The target was a DUF2200 domain-containing protein from Sphingobacteriaceae.

Target sequence: MDNTRVYKMSFAGVYPHYIQKAEKKGRTKAEVDEIIYWLTGYDEDALQQHLDDKTNFETFFAQAPQINPNVSKITGVICGYRVEEIEDKLMQKIRYLDKLVDELAKGKTMEKILRK

Starting nanobody, numbered sequentially along the chain: QVQLVESGGGSVQAGGSLRLSCAASGYTISKYSMAWFRQAPGKGDERVAVIGPGGGSTNYADSVKGRFTISQDNAKNTVYLQMNSLKPEDTALYYCASLYGGTTPVIFDNWGQGTQVTVSS

Predicted complex (target, then binder):
């Protein structure tokens, strides 16, 4: 599996699709943003700056202030494979985001999504 | 071995049409979400069109709505992009992607090498 194209895609090019996925199920942009803040340690200004700069996925995660240590509690299947078993660490972080937004779209509460 | 191979690219004058094909091998596309992306010179990748598993749903970028149509032929294991009313700004490398199942996938897994489309004014 060659993931290099995904790594070079801009986060801003993908971010609207996460918002659309959530909103289709009655959840909000604010909830998606809270997931991103939890996952990466970014705040609102930093996220917006990366969106404005069209930062690619590789750089977006590399510059994250702190990947939340409780990501180890994110388990289960997304897109046909178990997220905890993904070996490529950058791809795993991307699929963490996918998994958490999928949980939001399926109606899970923010308290349960944002592992403590 | 899973492969996606695009074809049908070429040069065409503005206002013209092209149909791109994406032949899949190593798996059956009916259980996958399929998408077309494009990369114009000096620009980032843009998701142009998505078709859901079994052909049940489609989604288009605003820049191509009404002009482009994604479709699939499960018997030929092939996804198509019909491009009508082409504009010079549609010039790009077009490539297809797939993702298993994916009830609303955002990041795709398998990628083709692409086929060049050039639209002259």

All structures and binding outcomes here were computed, not measured.

### Variant 1: Phe108Asp

Adding Phe108Asp to the binder was predicted to weaken binding. This CDR3 phenylalanine only grazed the target's Val6 and Arg95, yet with aspartate the complex could not be placed reliably. The ring may have supported the loop itself.

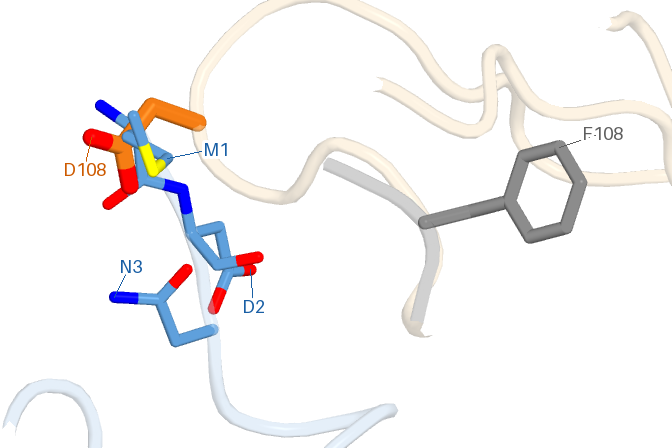
Phe108Asp overlaid on the earlier pose near Met1, Asp2 and Asn3, with the old side chain gray, the new one orange and target residues blue. Throughout, dashed lines are the polar contacts of just the one model drawn; some don't hold up in repeat predictions, and the text doesn't count them.

### Variant 2: Leu99Phe

With Leu99Phe in the binder, predicted affinity fell. The CDR3 leucine had rested against Cys79 in a target loop, while phenylalanine gave no dependable binding arrangement. Both are hydrophobic, so I suspect the ring was too bulky.

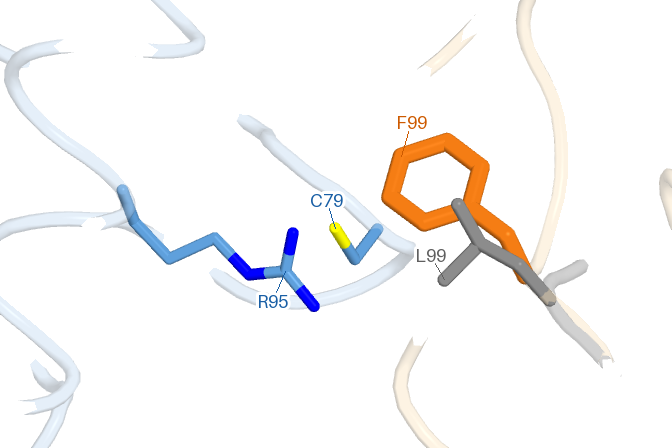
Leu99Phe with target Cys79 and Arg95.

### Variant 3: Ile107Asp

Here Ile107Asp lowered modelled binding. Ile107 in CDR3 had nestled among the target's Val6, Val14, Phe57, Ile94, Arg95 and Asp98, with a backbone hydrogen bond to Arg95. Aspartate left the docking uncertain, probably because burying a charge in this largely hydrophobic pocket is costly.

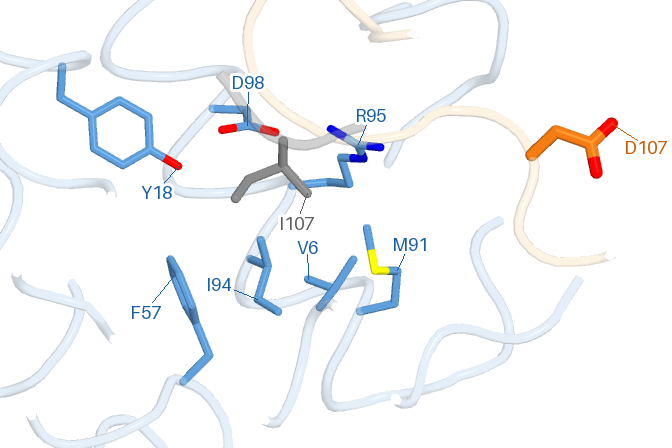
Ile107Asp overlaid on the earlier pose among target residues including Val6, Phe57, Ile94 and Arg95.

### Variant 4: Thr103Asp

The Thr103Asp variant was predicted to bind the target better. The CDR3 threonine had only brushed target Asp102, whereas aspartate formed a salt bridge with Lys25 on a lysine-rich helix, a plausible source of the gain. Although binder Val106 lost contact with Val14, this became the current lead.

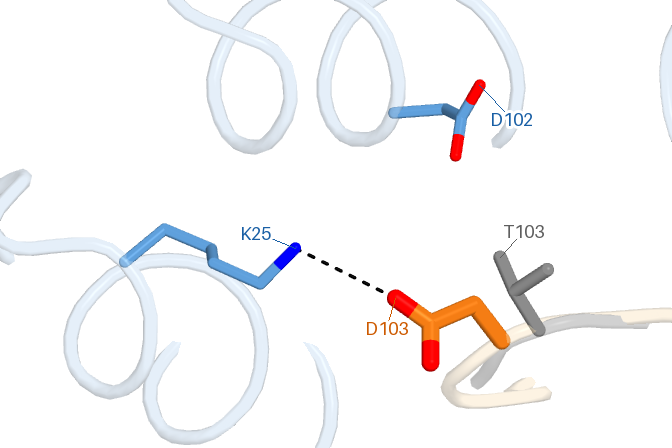
Thr103Asp with target Lys25 and Asp102.

### Variant 5: Gly52Ser

I'd call Gly52Ser a loser for predicted binding. Neither residue at this CDR2 position made lasting contact with the target. Binder Val106 regained target Val14 while Thr104 lost its packing against Lys21, so the effect was presumably indirect.

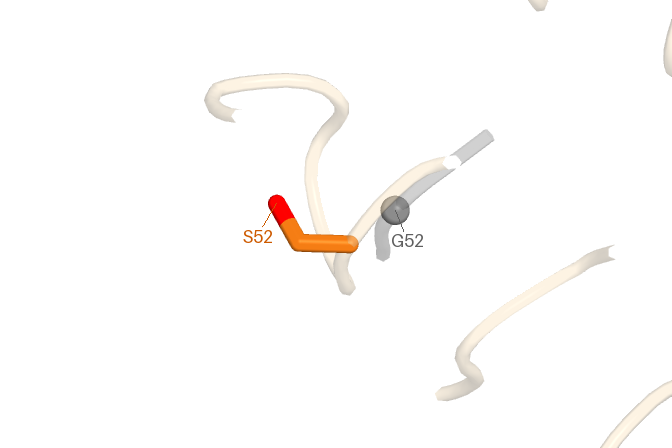
Gly52Ser, with no target residue close enough to draw.

### Variant 6: Val106Thr

Adding Val106Thr was expected to loosen binding. The CDR3 valine had lain against target His17 and Tyr18. Threonine kept Tyr18 and hydrogen-bonded to Asp98, but gave up His17, and neighboring Ile107 stopped packing against Arg95 and Asp98. Threonine has nearly valine's shape, so this spot seemed to prefer a methyl to a hydroxyl.

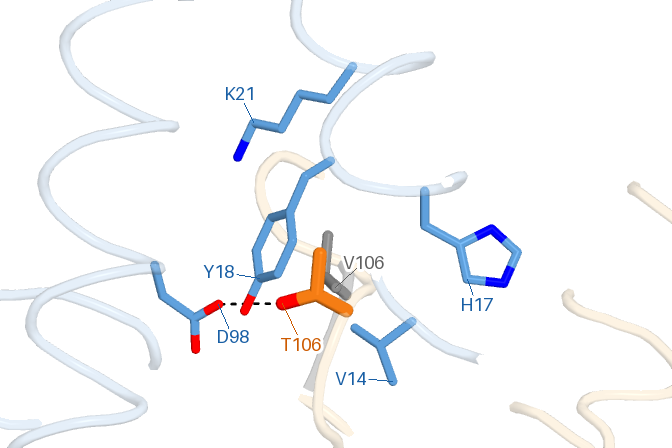
Val106Thr with target Val14, His17, Tyr18, Lys21 and Asp98.

### Variant 7: Phe108Glu

When Phe108Glu went into the binder, computed affinity dropped sharply. Phenylalanine's faint contacts with target Val6 and Arg95 gave way to an unreliable complex. Glutamate reaches farther than aspartate, but evidently could not stand in for the ring either.

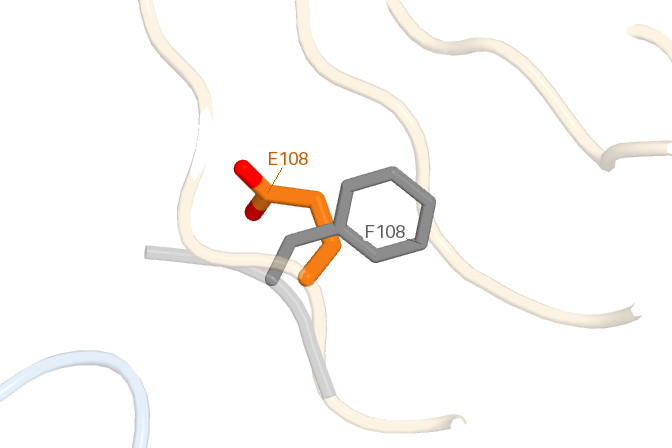
Phe108Glu, with no target residue within drawing range.

### Variant 8: Asp103Tyr

Here Asp103Tyr greatly lowered predicted binding. It removed the acid that had paired with target Lys25, and no trustworthy pose emerged. Threonine had managed without that salt bridge, so tyrosine's bulk probably contributed.

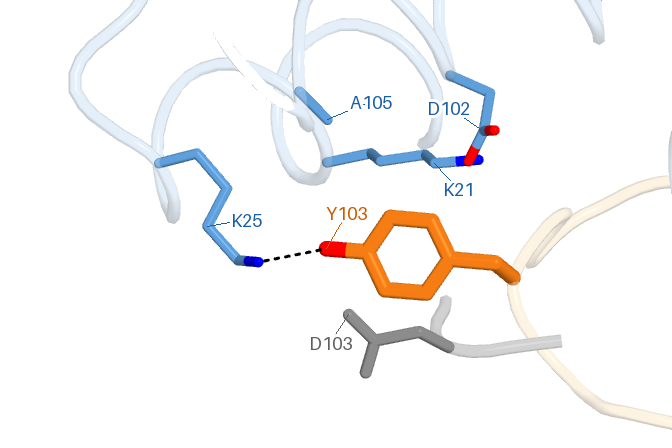
Asp103Tyr with target Lys21, Lys25, Asp102 and Ala105.

### Variant 9: Asp109Tyr

The Asp109Tyr variant was modelled as less able to bind. This CDR3 aspartate had formed a salt bridge with target Arg95 and both packed against and hydrogen-bonded to Tyr81. Tyrosine instead leaned on Cys79, and the binder shifted.

Binder Ile107 left Val6 and picked up Ile78 and Cys79, Leu99 lost Cys79, Tyr100 lost Gly80, and Asp45 gained a backbone hydrogen bond to target Ser10. The pairing with Arg95 may have helped keep the loop in register.

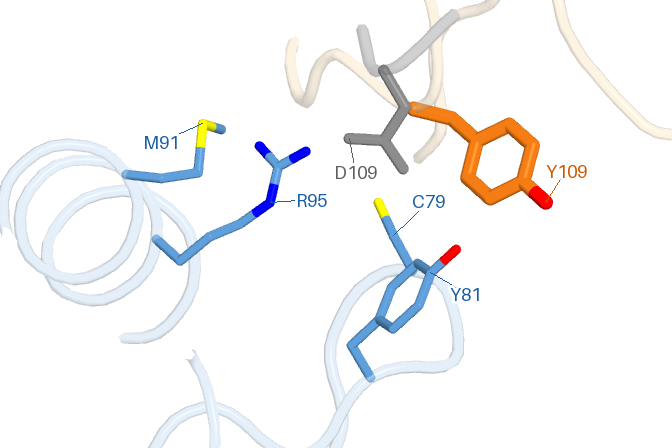
Asp109Tyr with target Cys79, Tyr81, Met91 and Arg95.

### Variant 10: Thr104Ser

I'd rate Thr104Ser a heavy loss for predicted binding. The CDR3 threonine had packed against target Lys21, while serine yielded no credible placement. Serine lacks just a methyl group, suggesting that threonine's branch mattered for packing or loop shape.

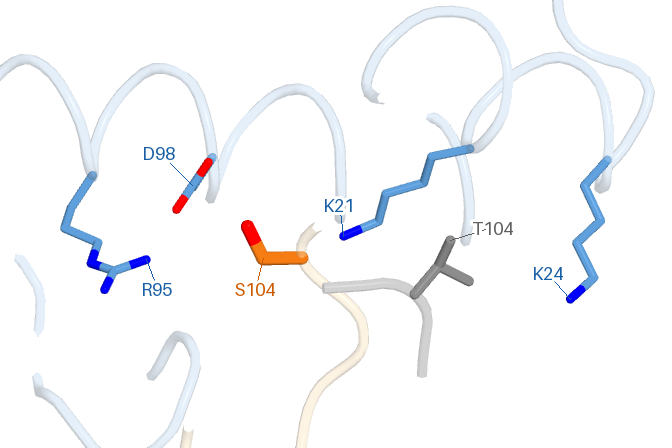
Thr104Ser overlaid on the earlier pose near target Lys21, Lys24, Arg95 and Asp98.

### Variant 11: Lys31Asn

Adding Lys31Asn was predicted to tighten binding. Neither side chain at this CDR1 position consistently touched the target, and binder Tyr100 actually lost its contact with Gly80, so the contacts did not explain the gain. The substitution joined Thr103Asp in the current lead.

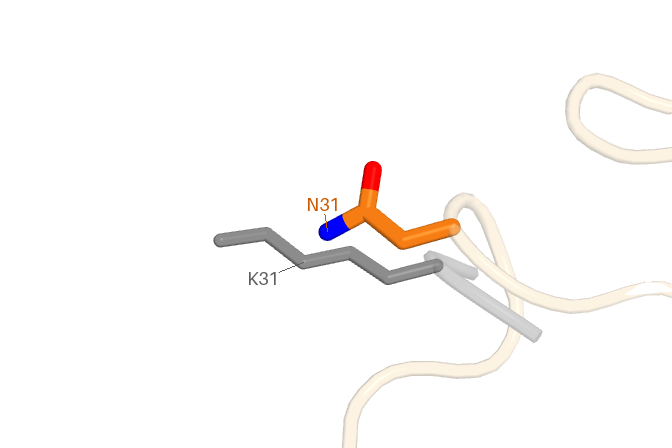
Lys31Asn, with no target residue near enough to show.

### Variant 12: Thr104Asp

With Thr104Asp in place, modelled affinity fell. Aspartate still packed against target Lys21 and added a salt bridge to Lys24, but lost the backbone hydrogen bond to Lys21 that threonine made in the current lead. Binder Asp103 picked up such a bond, and Val106 regained Val14. As with serine, losing the branched shape may have been the problem, and a new charge pair did not compensate.

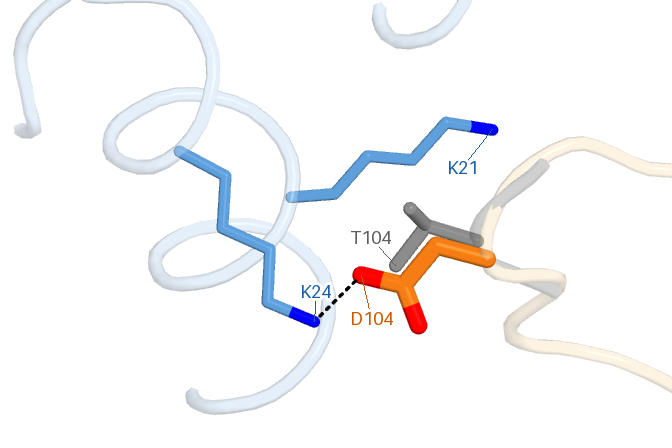
Thr104Asp with target Lys21 and Lys24.

### Variant 13: Thr28Ser

Here Thr28Ser kept predicted binding about steady. This conservative CDR1 substitution had no persistent target contact before or after, and it was not carried forward.

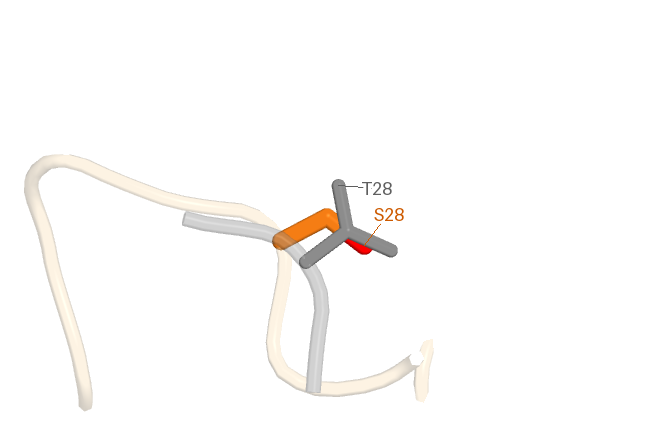
Thr28Ser, with no target residue close enough to appear.

### Variant 14: Phe108Tyr

The Phe108Tyr variant was predicted to be far less able to bind. Phenylalanine had scarcely reached target Val6 and Arg95, yet one added hydroxyl left the complex poorly defined. Taken with both acids, this suggested that the position needed a nonpolar side chain, perhaps to hold CDR3 against the nanobody's body.

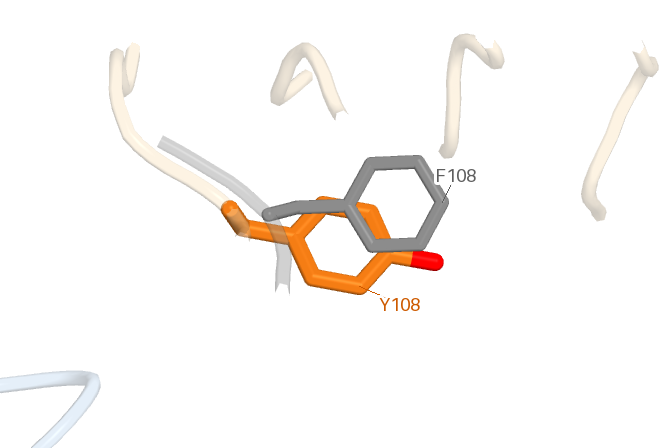
Phe108Tyr, with no target residue near enough to draw.

### Variant 15: Leu99Val

I'd call Leu99Val a big winner for computed binding. Valine packed against target Cys79 as leucine had, while binder Tyr100 recovered Gly80 and Ile107 let go of Val14. Given the phenylalanine result, a smaller hydrophobe probably let CDR3 settle better against this target loop. The current lead now included Val99.

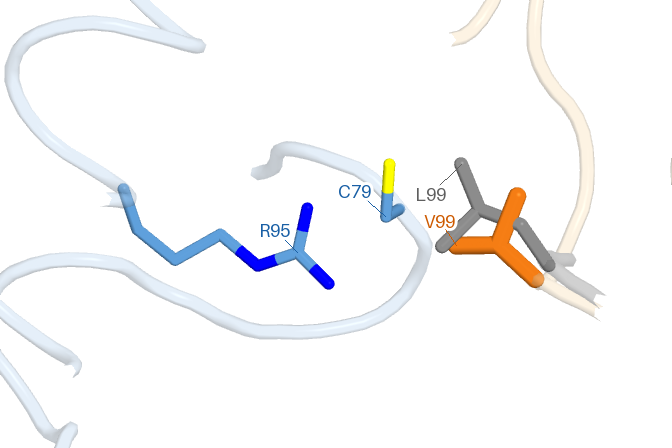
Leu99Val with target Cys79 and Arg95.

### Variant 16: Tyr100Ile

Adding Tyr100Ile was expected to weaken binding. The CDR3 tyrosine had covered target Cys79 and Gly80, whereas isoleucine reached only Cys79, though binder Asp109 regained its packing and hydrogen bond with Tyr81. A flat ring likely suited the exposed backbone around a glycine better.

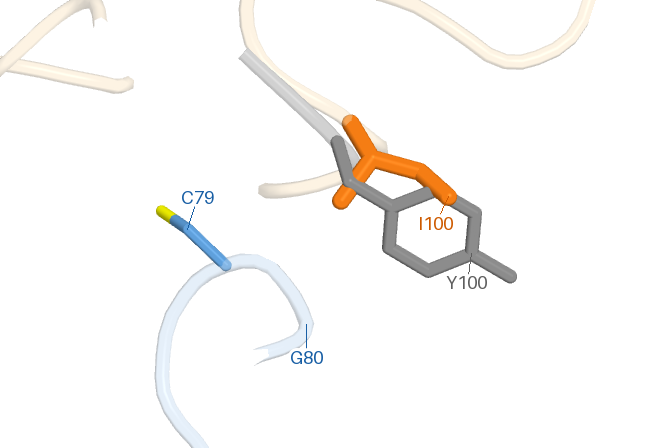
Tyr100Ile with target Cys79 and Gly80.

### Variant 17: Ile107Pro

When Ile107Pro was introduced, predicted affinity fell steeply. Proline retained target Val6, Phe57, Ile94 and the backbone hydrogen bond to Arg95, and added Val14, but no longer packed against Arg95 or Asp98.

Elsewhere, binder Pro105 gained contacts with His17 and Lys21, while the Asp45 salt bridge to Arg5, the Asp103 salt bridge to Lys25 and the Thr104 backbone bond to Lys21 all disappeared. Proline's constrained backbone probably reshaped the loop, so being nonpolar was not enough.

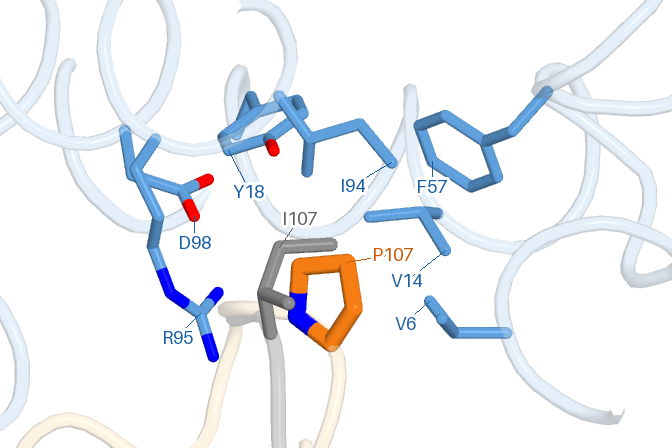
Ile107Pro among target residues including Val6, Val14, Phe57, Ile94 and Arg95.

### Variant 18: Asp103Asn

Here Asp103Asn left modelled binding roughly unchanged, and aspartate was kept. Asparagine gave up the salt bridge with target Lys25 and only skimmed Lys21. The charge therefore looked dispensable at this stage, and the size and polarity the two residues share may have mattered more.

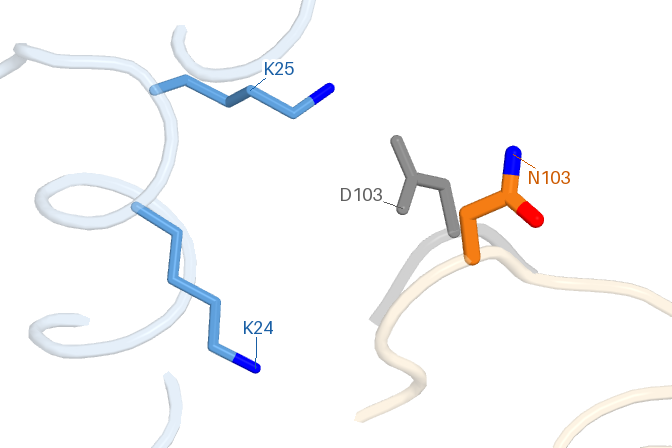
Asp103Asn with target Lys24 and Lys25.

### The final design and the target's preferences

The best design was Lys31Asn + Leu99Val + Thr103Asp, predicted to bind far better than the starting nanobody, with a confidently modelled interface.

Final sequence: QVQLVESGGGSVQAGGSLRLSCAASGYTISNYSMAWFRQAPGKGDERVAVIGPGGGSTNYADSVKGRFTISQDNAKNTVYLQMNSLKPEDTALYYCASVYGGDTPVIFDNWGQGTQVTVSS

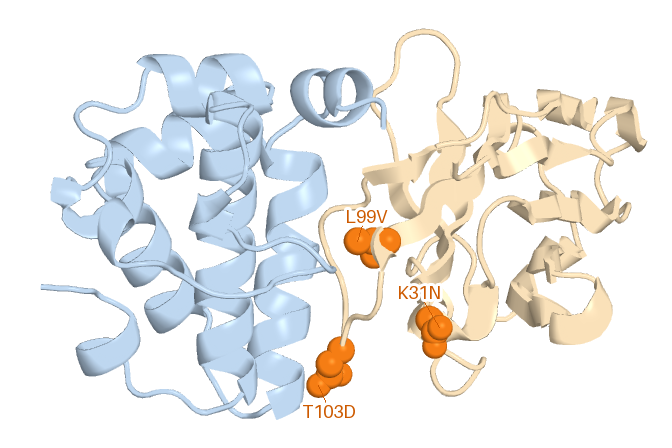
The final complex, with the target pale blue, the binder pale orange and the side chains that differ from the start as orange spheres.

The predictions favored a CDR3 anchored by Ile107 in the target pocket around Val6, Phe57 and Ile94, with nonpolar Val106 against His17 and Tyr18. Over the target's Cys79 and Gly80, they preferred a small hydrophobe at binder position 99 and the aromatic Tyr100. Along the lysine-rich helix, they favored aspartate or asparagine at 103 and threonine at 104, against Lys21. Asp109 was worth keeping opposite target Arg95, as were Phe108 and Gly52 despite little or no direct contact. Asn31 was favored for reasons that remained unclear.

The framework also carried part of the modelled interface, though it was never varied. Binder Phe37, Asp45, Tyr95 and Trp111 together covered target Arg5, Val6 and Met9, and Arg47 hydrogen-bonded to His17.

The predictions argued against large rings at 99, 103 and 109, charge or proline at 107, added polarity at 106 or 108, and serine or aspartate at 104. A new hydrogen bond or salt bridge did not by itself ensure better predicted binding, and preserving CDR3's shape and packing appeared to count for more.